# Nanobody design against a DUF5678 domain-containing protein

The starting design is a nanobody (VHH) that rests all three CDR loops and a little of its framework on the target, a DUF5678 domain-containing protein from a Chloroflexota bacterium.

Target: MLTVTLKPDMAEQINQMANSNQATAEDFVDSILRQHVRAFRREKIRAESNAFEEQKQSLLDQYRGEYVAVHEGKVIDHDPSLRALHLRVFAKLGHTPVLLKKVTDEPDRVLVFRSPKIVRNGA

Starting design: QVQLQQSGGGLVQAGGSLRLSCAASGRTSSIYAVGWFRQAPGKEREFVGGIFIESGVITYADSVRGRFTISRDDAKATVYLQMNSLKPEDTAVYYCATDDVPQFWFDPDDFEIWGQGTQVTVSS

Backbone model:
Amino acid sequence: MLTVTLKPDMAEQINQMANSNQATAEDFVDSILRQHVRAFRREKIRAESNAFEEQKQSLLDQYRGEYVAVHEGKVIDHDPSLRALHLRVFAKLGHTPVLLKKVTDEPDRVLVFRSPKIVRNGA
Amino acid sequence: QVQLQQSGGGLVQAGGSLRLSCAASGRTSSIYAVGWFRQAPGKEREFVGGIFIESGVITYADSVRGRFTISRDDAKATVYLQMNSLKPEDTAVYYCATDDVPQFWFDPDDFEIWGQGTQVTVSS
């Protein structure tokens, strides 16, 4: 369990904002923190995707046809099997946002539930 | 746009079984994970179990591990929650949820697309 103590000036401001939203200070702070954590996770994945694209030619030279795990802008693991990579990264890093992506020069494919046929856009 | 339609649920005696369904429609190609969550009256929504679609990785909350099983039927774009050995404590509204951002964790605040909810009531 994590407990934090707000400085008096911040506590006063939080109480005023919570009251304006008809919420307890606890619920108000919890809501803000959850929104921030969500935004942080999404931004980290975007940053890892950008890092992947910046390195793409080098990754194609080294890992073509494999999946890579990108964390803090670097490839930290790779595997031909997405499942094996996913399980290993999860065991090592837990819920830390990490990009898992296949290294290919084909355009990104739209992911689907596993189907016996390829799903196509349009028509 | 992805929509989730739930079915299943109902009243069952302790020790019984139910199977819940979560059928996806629309742009199902955007689905990276499907999570099951539940909310009892007066409590926060809690994680039950989930599946990552491409990798096939499945994870469960400790409270249901060994009793609940997640499966899928890709032809129907449907995820199932098989609930066995049900206890009165499992009584809740069950929700399936998904999101269109690649990630492999299950926090209810990260999911934006929710099914309508299915009541499960387990009598003693």

Numbering is sequential along each chain and follows no antibody scheme. CDR1 lies along target V110 to F113, and CDR2 meets the helix carrying target L82 and H86. CDR3 stretches from a hydrophobic patch around target F90 to a row of target arginines, R34, R38, R41 and R42.

All structures and outcomes here come from a prediction model, and real binding may differ. Each trial makes substitutions in the parent sequence, meaning the best binder so far, and is compared with it.

Trial 1. P102->V replaces a CDR3 proline that only grazes target I45. The modelled interaction gets weaker, and the variant has no reliable placement on the target. So light a contact does not explain this, though valine may suit the loop's shape less well.

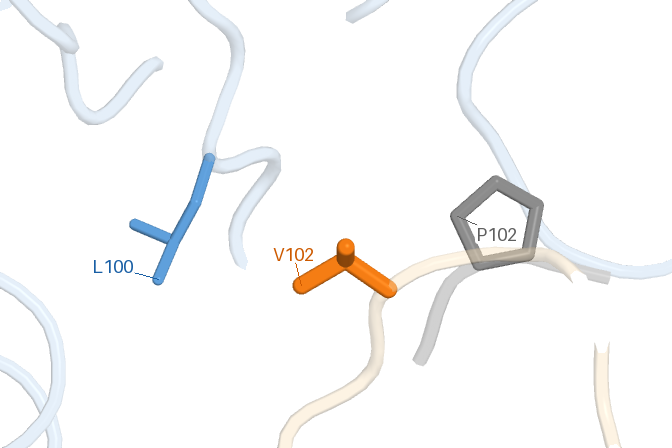
P102->V beside target L100, with the old side chain in gray, the new one in orange and the target in blue. In every panel, a dashed line is a polar contact in that particular model; the text goes by what most predictions agree on, which may be fewer bonds.

Trial 2. F52->L changes a CDR2 residue that lies against target H86. Predicted affinity decreases sharply. No dependable binding arrangement emerges, so the new contacts are unknown. Leucine is still hydrophobic, which suggests that the size or flat face of the ring matters beside the histidine.

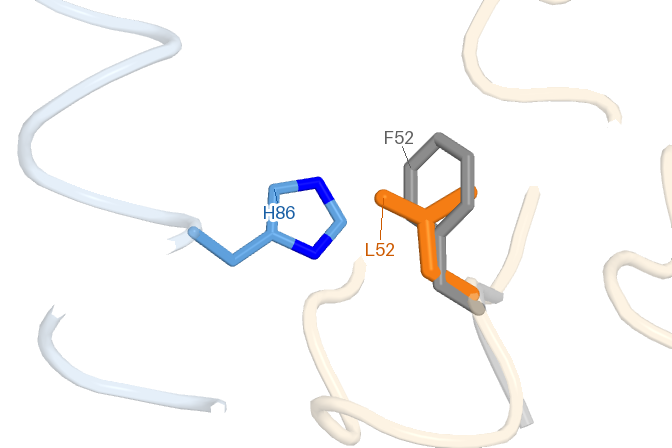
F52->L beside target H86.

Trial 3. S55->N and V57->D alter CDR2, where S55 touches target L82 and hydrogen-bonds to H86, and V57 contacts target H86 and L87. The pair is computed to be unfavorable, and its position on the target is uncertain. A charge next to the target's leucine may be costly, but the larger asparagine could also be responsible.

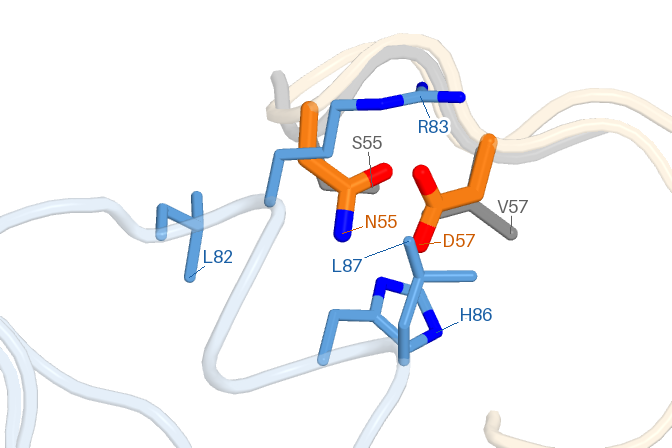
S55->N and V57->D with target L82, R83, H86 and L87.

Trial 4. S55->A removes the hydroxyl that bonds to target H86, while D109->Y replaces a CDR3 aspartate salt-bridged to target R34. The modelled interaction gets stronger, and both enter the parent sequence. A55 still touches target L82 and H86, and Y109 lies against target R34. Elsewhere, binder V101 reaches target R41 and binder W105 reaches target T96, though binder D99 loses its bridge to target R42. Better packing may outweigh the lost polar bonds, but neither substitution can be credited alone.

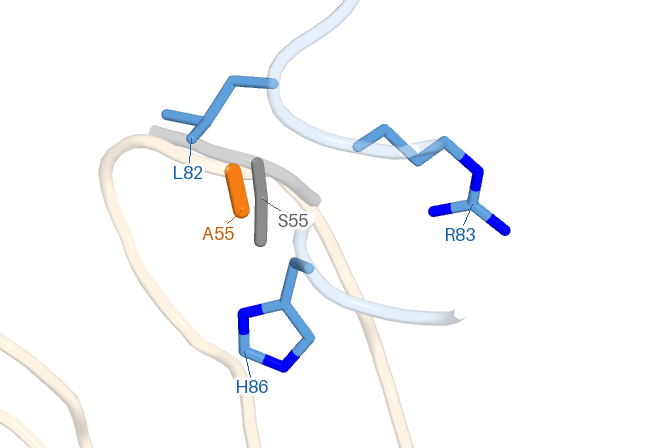
S55->A with target L82, R83 and H86.

Trial 5. F104->M changes the CDR3 residue seated among target H86, V89, F90, V98 and L100. It is predicted to be advantageous and is carried forward. Methionine touches the same residues, so the contacts alone do not account for the gain. Its flexible chain may fit this largely hydrophobic pocket more comfortably than a rigid ring.

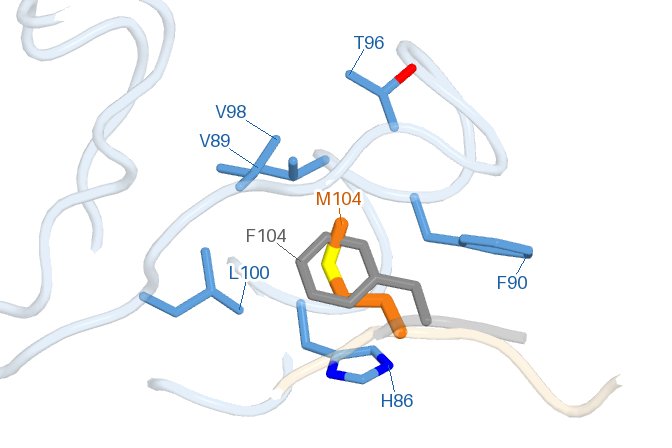
F104->M among target H86, V89, F90, T96, V98 and L100.

Trial 6. E54->I and D99->Y replace two acidic residues: E54 in CDR2 rests on target L82, and D99 in CDR3 brushes target R42. The combination is predicted to be severely damaging, and no convincing complex forms in the model. Losing negative charge against an arginine-rich target is one possible cause, and the added bulk is another.

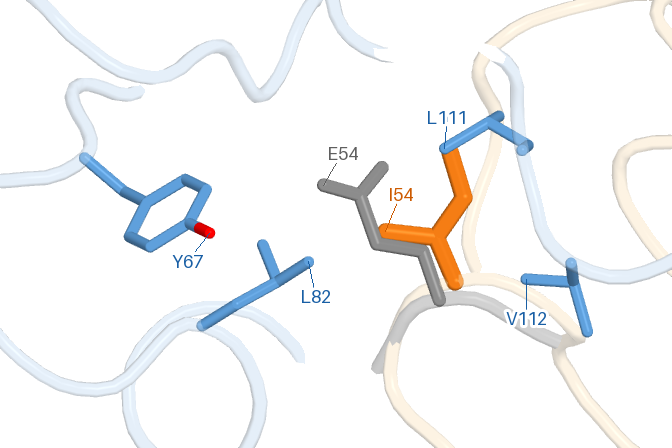
E54->I with target Y67, L82, L111 and V112.

Trial 7. P102->L and Y109->F act on CDR3 residues that contact target I45 and R34, respectively. Predicted affinity is essentially unchanged, so the parent sequence stays. Each new side chain keeps its predecessor's partner. The tyrosine hydroxyl therefore seems dispensable, and proline is apparently not essential at binder position 102, despite the result with valine.

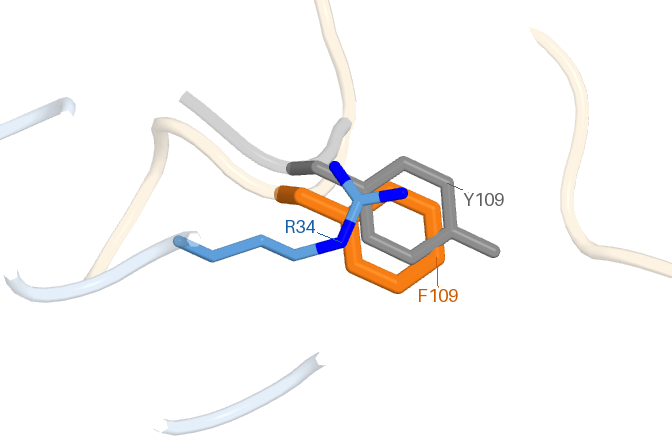
Y109->F beside target R34.

Trial 8. A55->G removes the methyl group lying against target L82 and H86, and Y109->R replaces the ring on target R34. Together they are computed to be highly unfavorable. The variant cannot be placed with confidence. Repulsion between the arginines is plausible, and glycine may also cost packing and loosen CDR2.

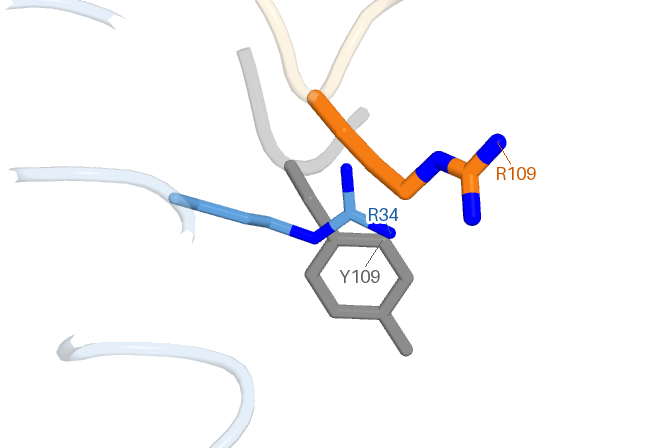
Y109->R beside target R34.

Trial 9. F52->Q and V101->Q put amides in place of the ring on target H86 and the CDR3 valine on target R42. The modelled interaction gets much weaker. Q101 touches target R42 and I45 and hydrogen-bonds to the R42 backbone, and binder D107 gains a salt bridge to target R41, but Q52 has no lasting contact. Read with trial 2, this points to loss of the ring, although Q101 may contribute.

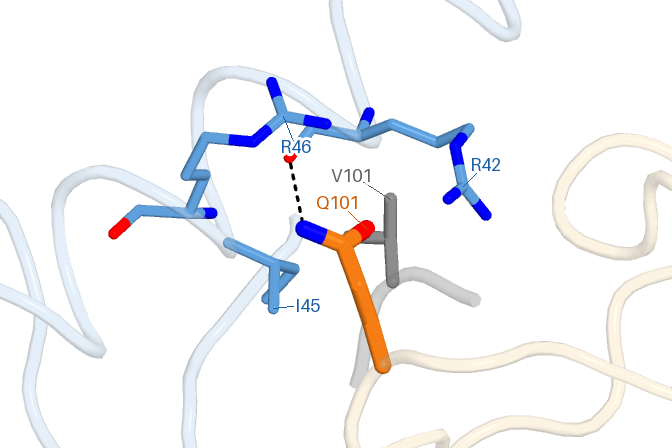
V101->Q with target R42, I45 and R46.

Trial 10. D100->T and E112->D change two CDR3 acids, the first salt-bridged to target R42 and the second to target R38 and R42. The pair is predicted to be tolerated, with no real gain, and is not kept. T100 makes no stable contact, while the shorter D112 retains both bridges. The bridge from binder position 100 may be redundant while another acid serves the same arginine.

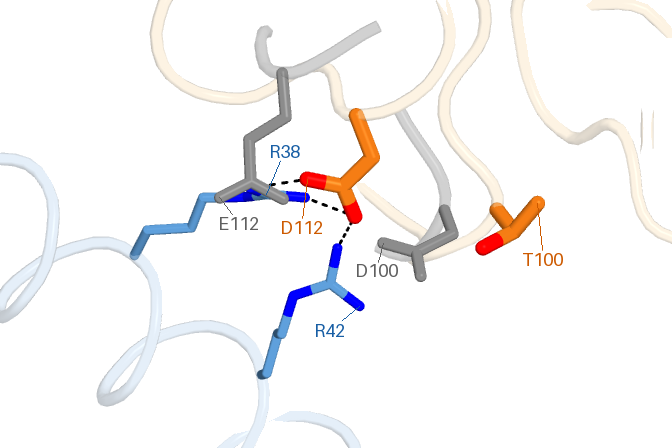
E112->D and D100->T with target R38 and R42.

Trial 11. D100->N neutralizes that same partner of target R42, and Y109->E replaces the ring against target R34. Predicted affinity decreases. N100 loses steady contact, while E109 forms a salt bridge with target R34. Since losing binder D100 is tolerated in trial 10, the likelier cost is that glutamate pairs with the arginine without packing against it, though the two effects are not separated.

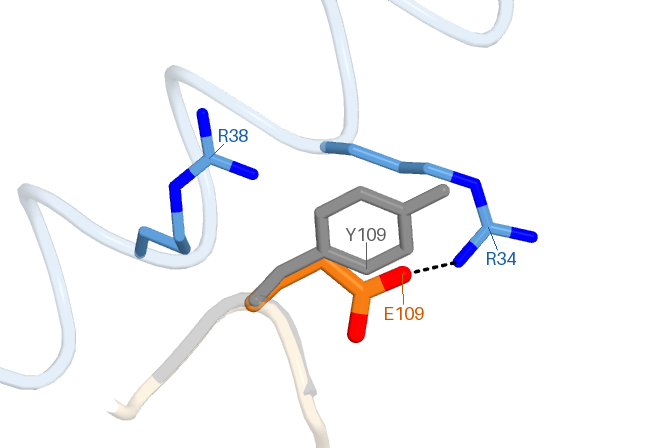
Y109->E with target R34 and R38.

Trial 12. V57->I enlarges a CDR2 side chain on target R83, H86 and L87, and F111->L changes a CDR3 residue that skims target R38. The result is computed to be favorable, and both join the parent sequence. I57 keeps the same partners, and L111 has no persistent one. Binder E54 now leans on target Y67, and binder M104 gains a backbone hydrogen bond with target H86. Isoleucine may fill the space along the helix better, but an indirect effect of L111 is also possible.

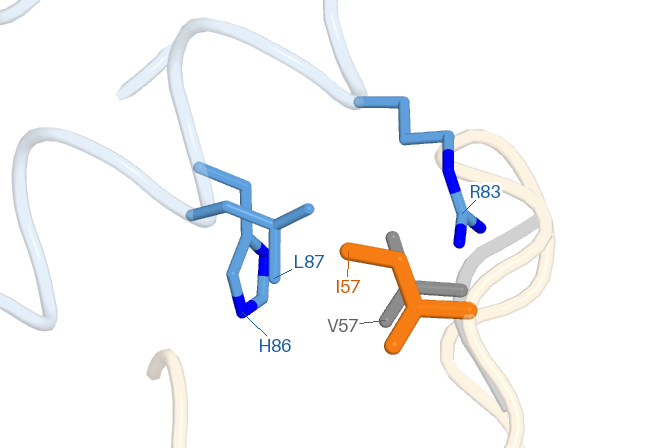
V57->I with target R83, H86 and L87.

Trial 13. G26->L adds a side chain at a CDR1 position with no regular target contact. The modelled interaction stays about the same, and the parent sequence keeps glycine. L26 only just reaches target S115, probably burying too little surface to matter.

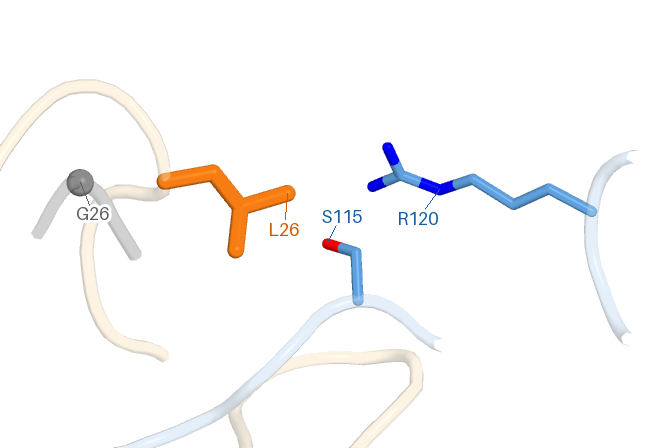
G26->L with target S115 and R120.

Trial 14. S29->Q changes a CDR1 residue on target L111, and W105->T replaces a CDR3 tryptophan spanning target R41, F90, H95, T96 and P97. A large decrease in predicted affinity follows. Q29 merely brushes target V110 and L111. T105 keeps only target F90 and H95, hydrogen-bonding to the latter. Binder Y32 gains a hydrogen bond to target H86, but binder M104 loses its own, along with its contact with target V98. Threonine probably cannot replace the broad indole surface, though Q29 may share the blame.

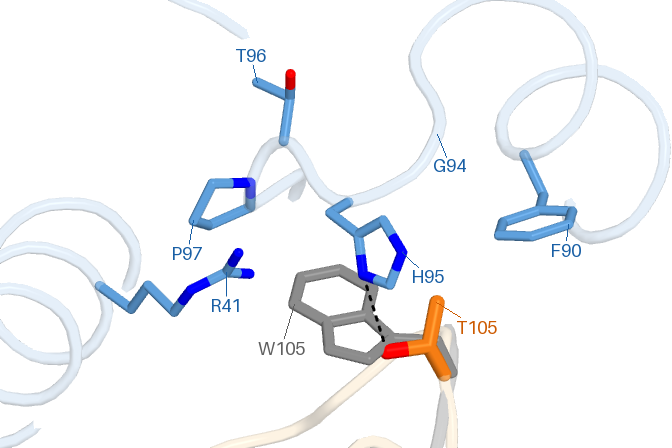
W105->T with target R41, F90, G94, H95, T96 and P97.

Trial 15. P102->D replaces a proline in light contact with target R41 and I45, and E112->H replaces the acid bridging target R38 and R42. This is predicted to be very damaging, leaving no trustworthy bound structure. Histidine cannot supply the negative charge that both glutamate and aspartate offer those arginines, which is a likely cost. Binder D102 may also disturb the loop.

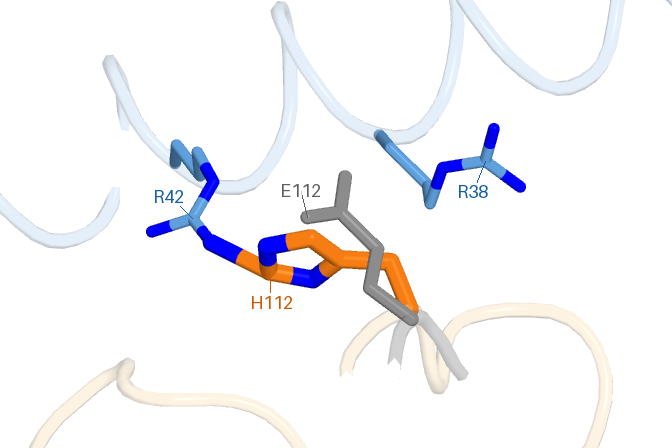
E112->H with target R38 and R42.

Trial 16. I57->Y changes the residue on target R83, H86 and L87, and D110->T changes a CDR3 residue with a backbone hydrogen bond to target R41. The modelled interaction becomes far weaker. Y57 touches target L82, R83 and H86, hydrogen-bonding to the histidine, and T110 rests on target R41. The whole binder shifts: CDR1 gains contacts with target V110 and L111, while binder E54 leaves target Y67 and L82. Tyrosine may be too large for the original seating, although T110 also removes a charge.

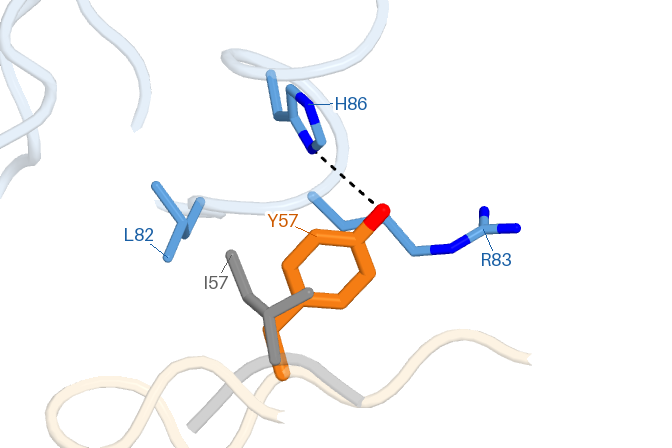
I57->Y with target L82, R83 and H86.

Trial 17. V101->I and Y109->D both lie in CDR3. V101 touches target R42 and I45 and Y109 touches target R34, with backbone hydrogen bonds to target R41 and R38, respectively. Predicted affinity holds about level, and neither is adopted. I101 lies on target R38 and R42, and D109 both packs against and salt-bridges target R34. Binder Y32 replaces binder M104 in hydrogen-bonding to target H86. Binder D100 gains a bridge to target R38 as binder D99 loses one to target R42. These exchanges may simply cancel.

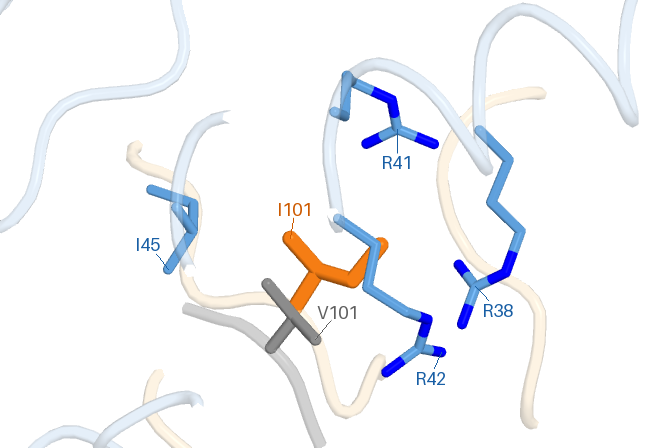
V101->I with target R38, R41, R42 and I45.

Trial 18. D99->N and D100->E alter neighboring acids, the first bridged to target R41 and R42 and the second to target R42. The pair is computed to be roughly neutral, and the parent sequence stands. Neither new residue holds a steady contact, and the hydrogen bond to target H86 again passes from binder M104 to binder Y32. The lost bridges seem to add little, perhaps because water competes for these charges.

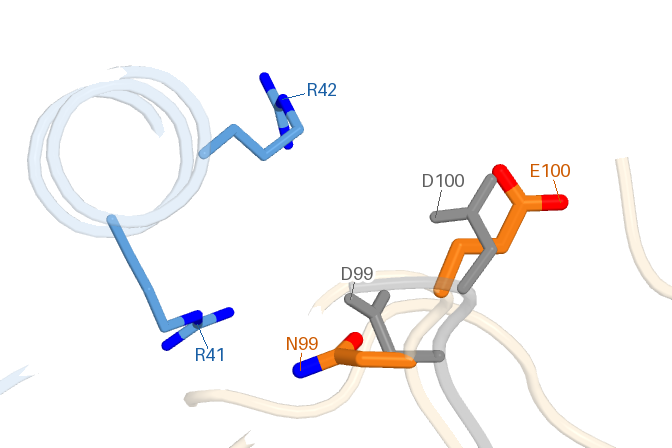
D99->N and D100->E with target R41 and R42.

The best design overall comes from trial 12 and carries S55->A, V57->I, F104->M, D109->Y and F111->L. Its modelled interaction is much stronger than that of the starting design, though confidence in the predicted interface is only moderate.

Final design: QVQLQQSGGGLVQAGGSLRLSCAASGRTSSIYAVGWFRQAPGKEREFVGGIFIEAGIITYADSVRGRFTISRDDAKATVYLQMNSLKPEDTAVYYCATDDVPQMWFDPYDLEIWGQGTQVTVSS

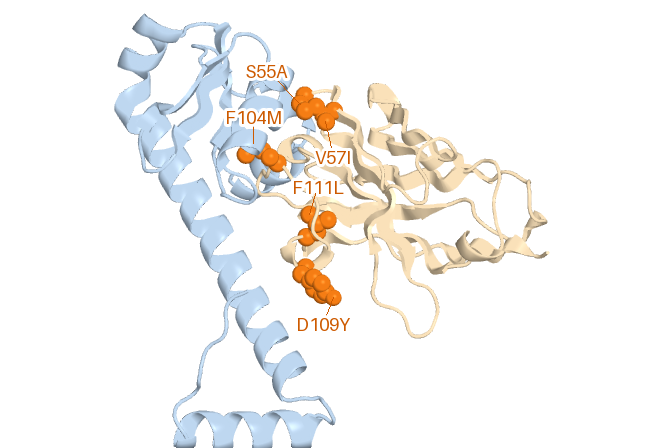
The final complex, with the target in pale blue, the binder in pale orange and the side chains that differ from the start as orange spheres.

Against the target helix from L82 to F90, the predictions favor closely fitted, mostly nonpolar binder side chains: an aromatic ring at 52, alanine at 55 and isoleucine at 57. In the adjoining hydrophobic patch they favor flexible methionine at binder 104, with tryptophan at binder 105 covering target F90 and H95 to P97.

Along the target's arginines, they favor an acid of either length at binder 112 and a residue at binder 109 that packs against target R34, whether tyrosine, phenylalanine or aspartate. The salt bridges from binder 99 and 100 appear less important.

The predictions argue against losing the binder's rings at 52 and 105, removing its acids at 54 and 99 together, or placing glycine or asparagine at 55, aspartate or tyrosine at 57, arginine or glutamate at 109, or histidine at 112. Most of these preferences are inferred from paired substitutions; those for binder F52 and M104 rest on single changes and are the best supported.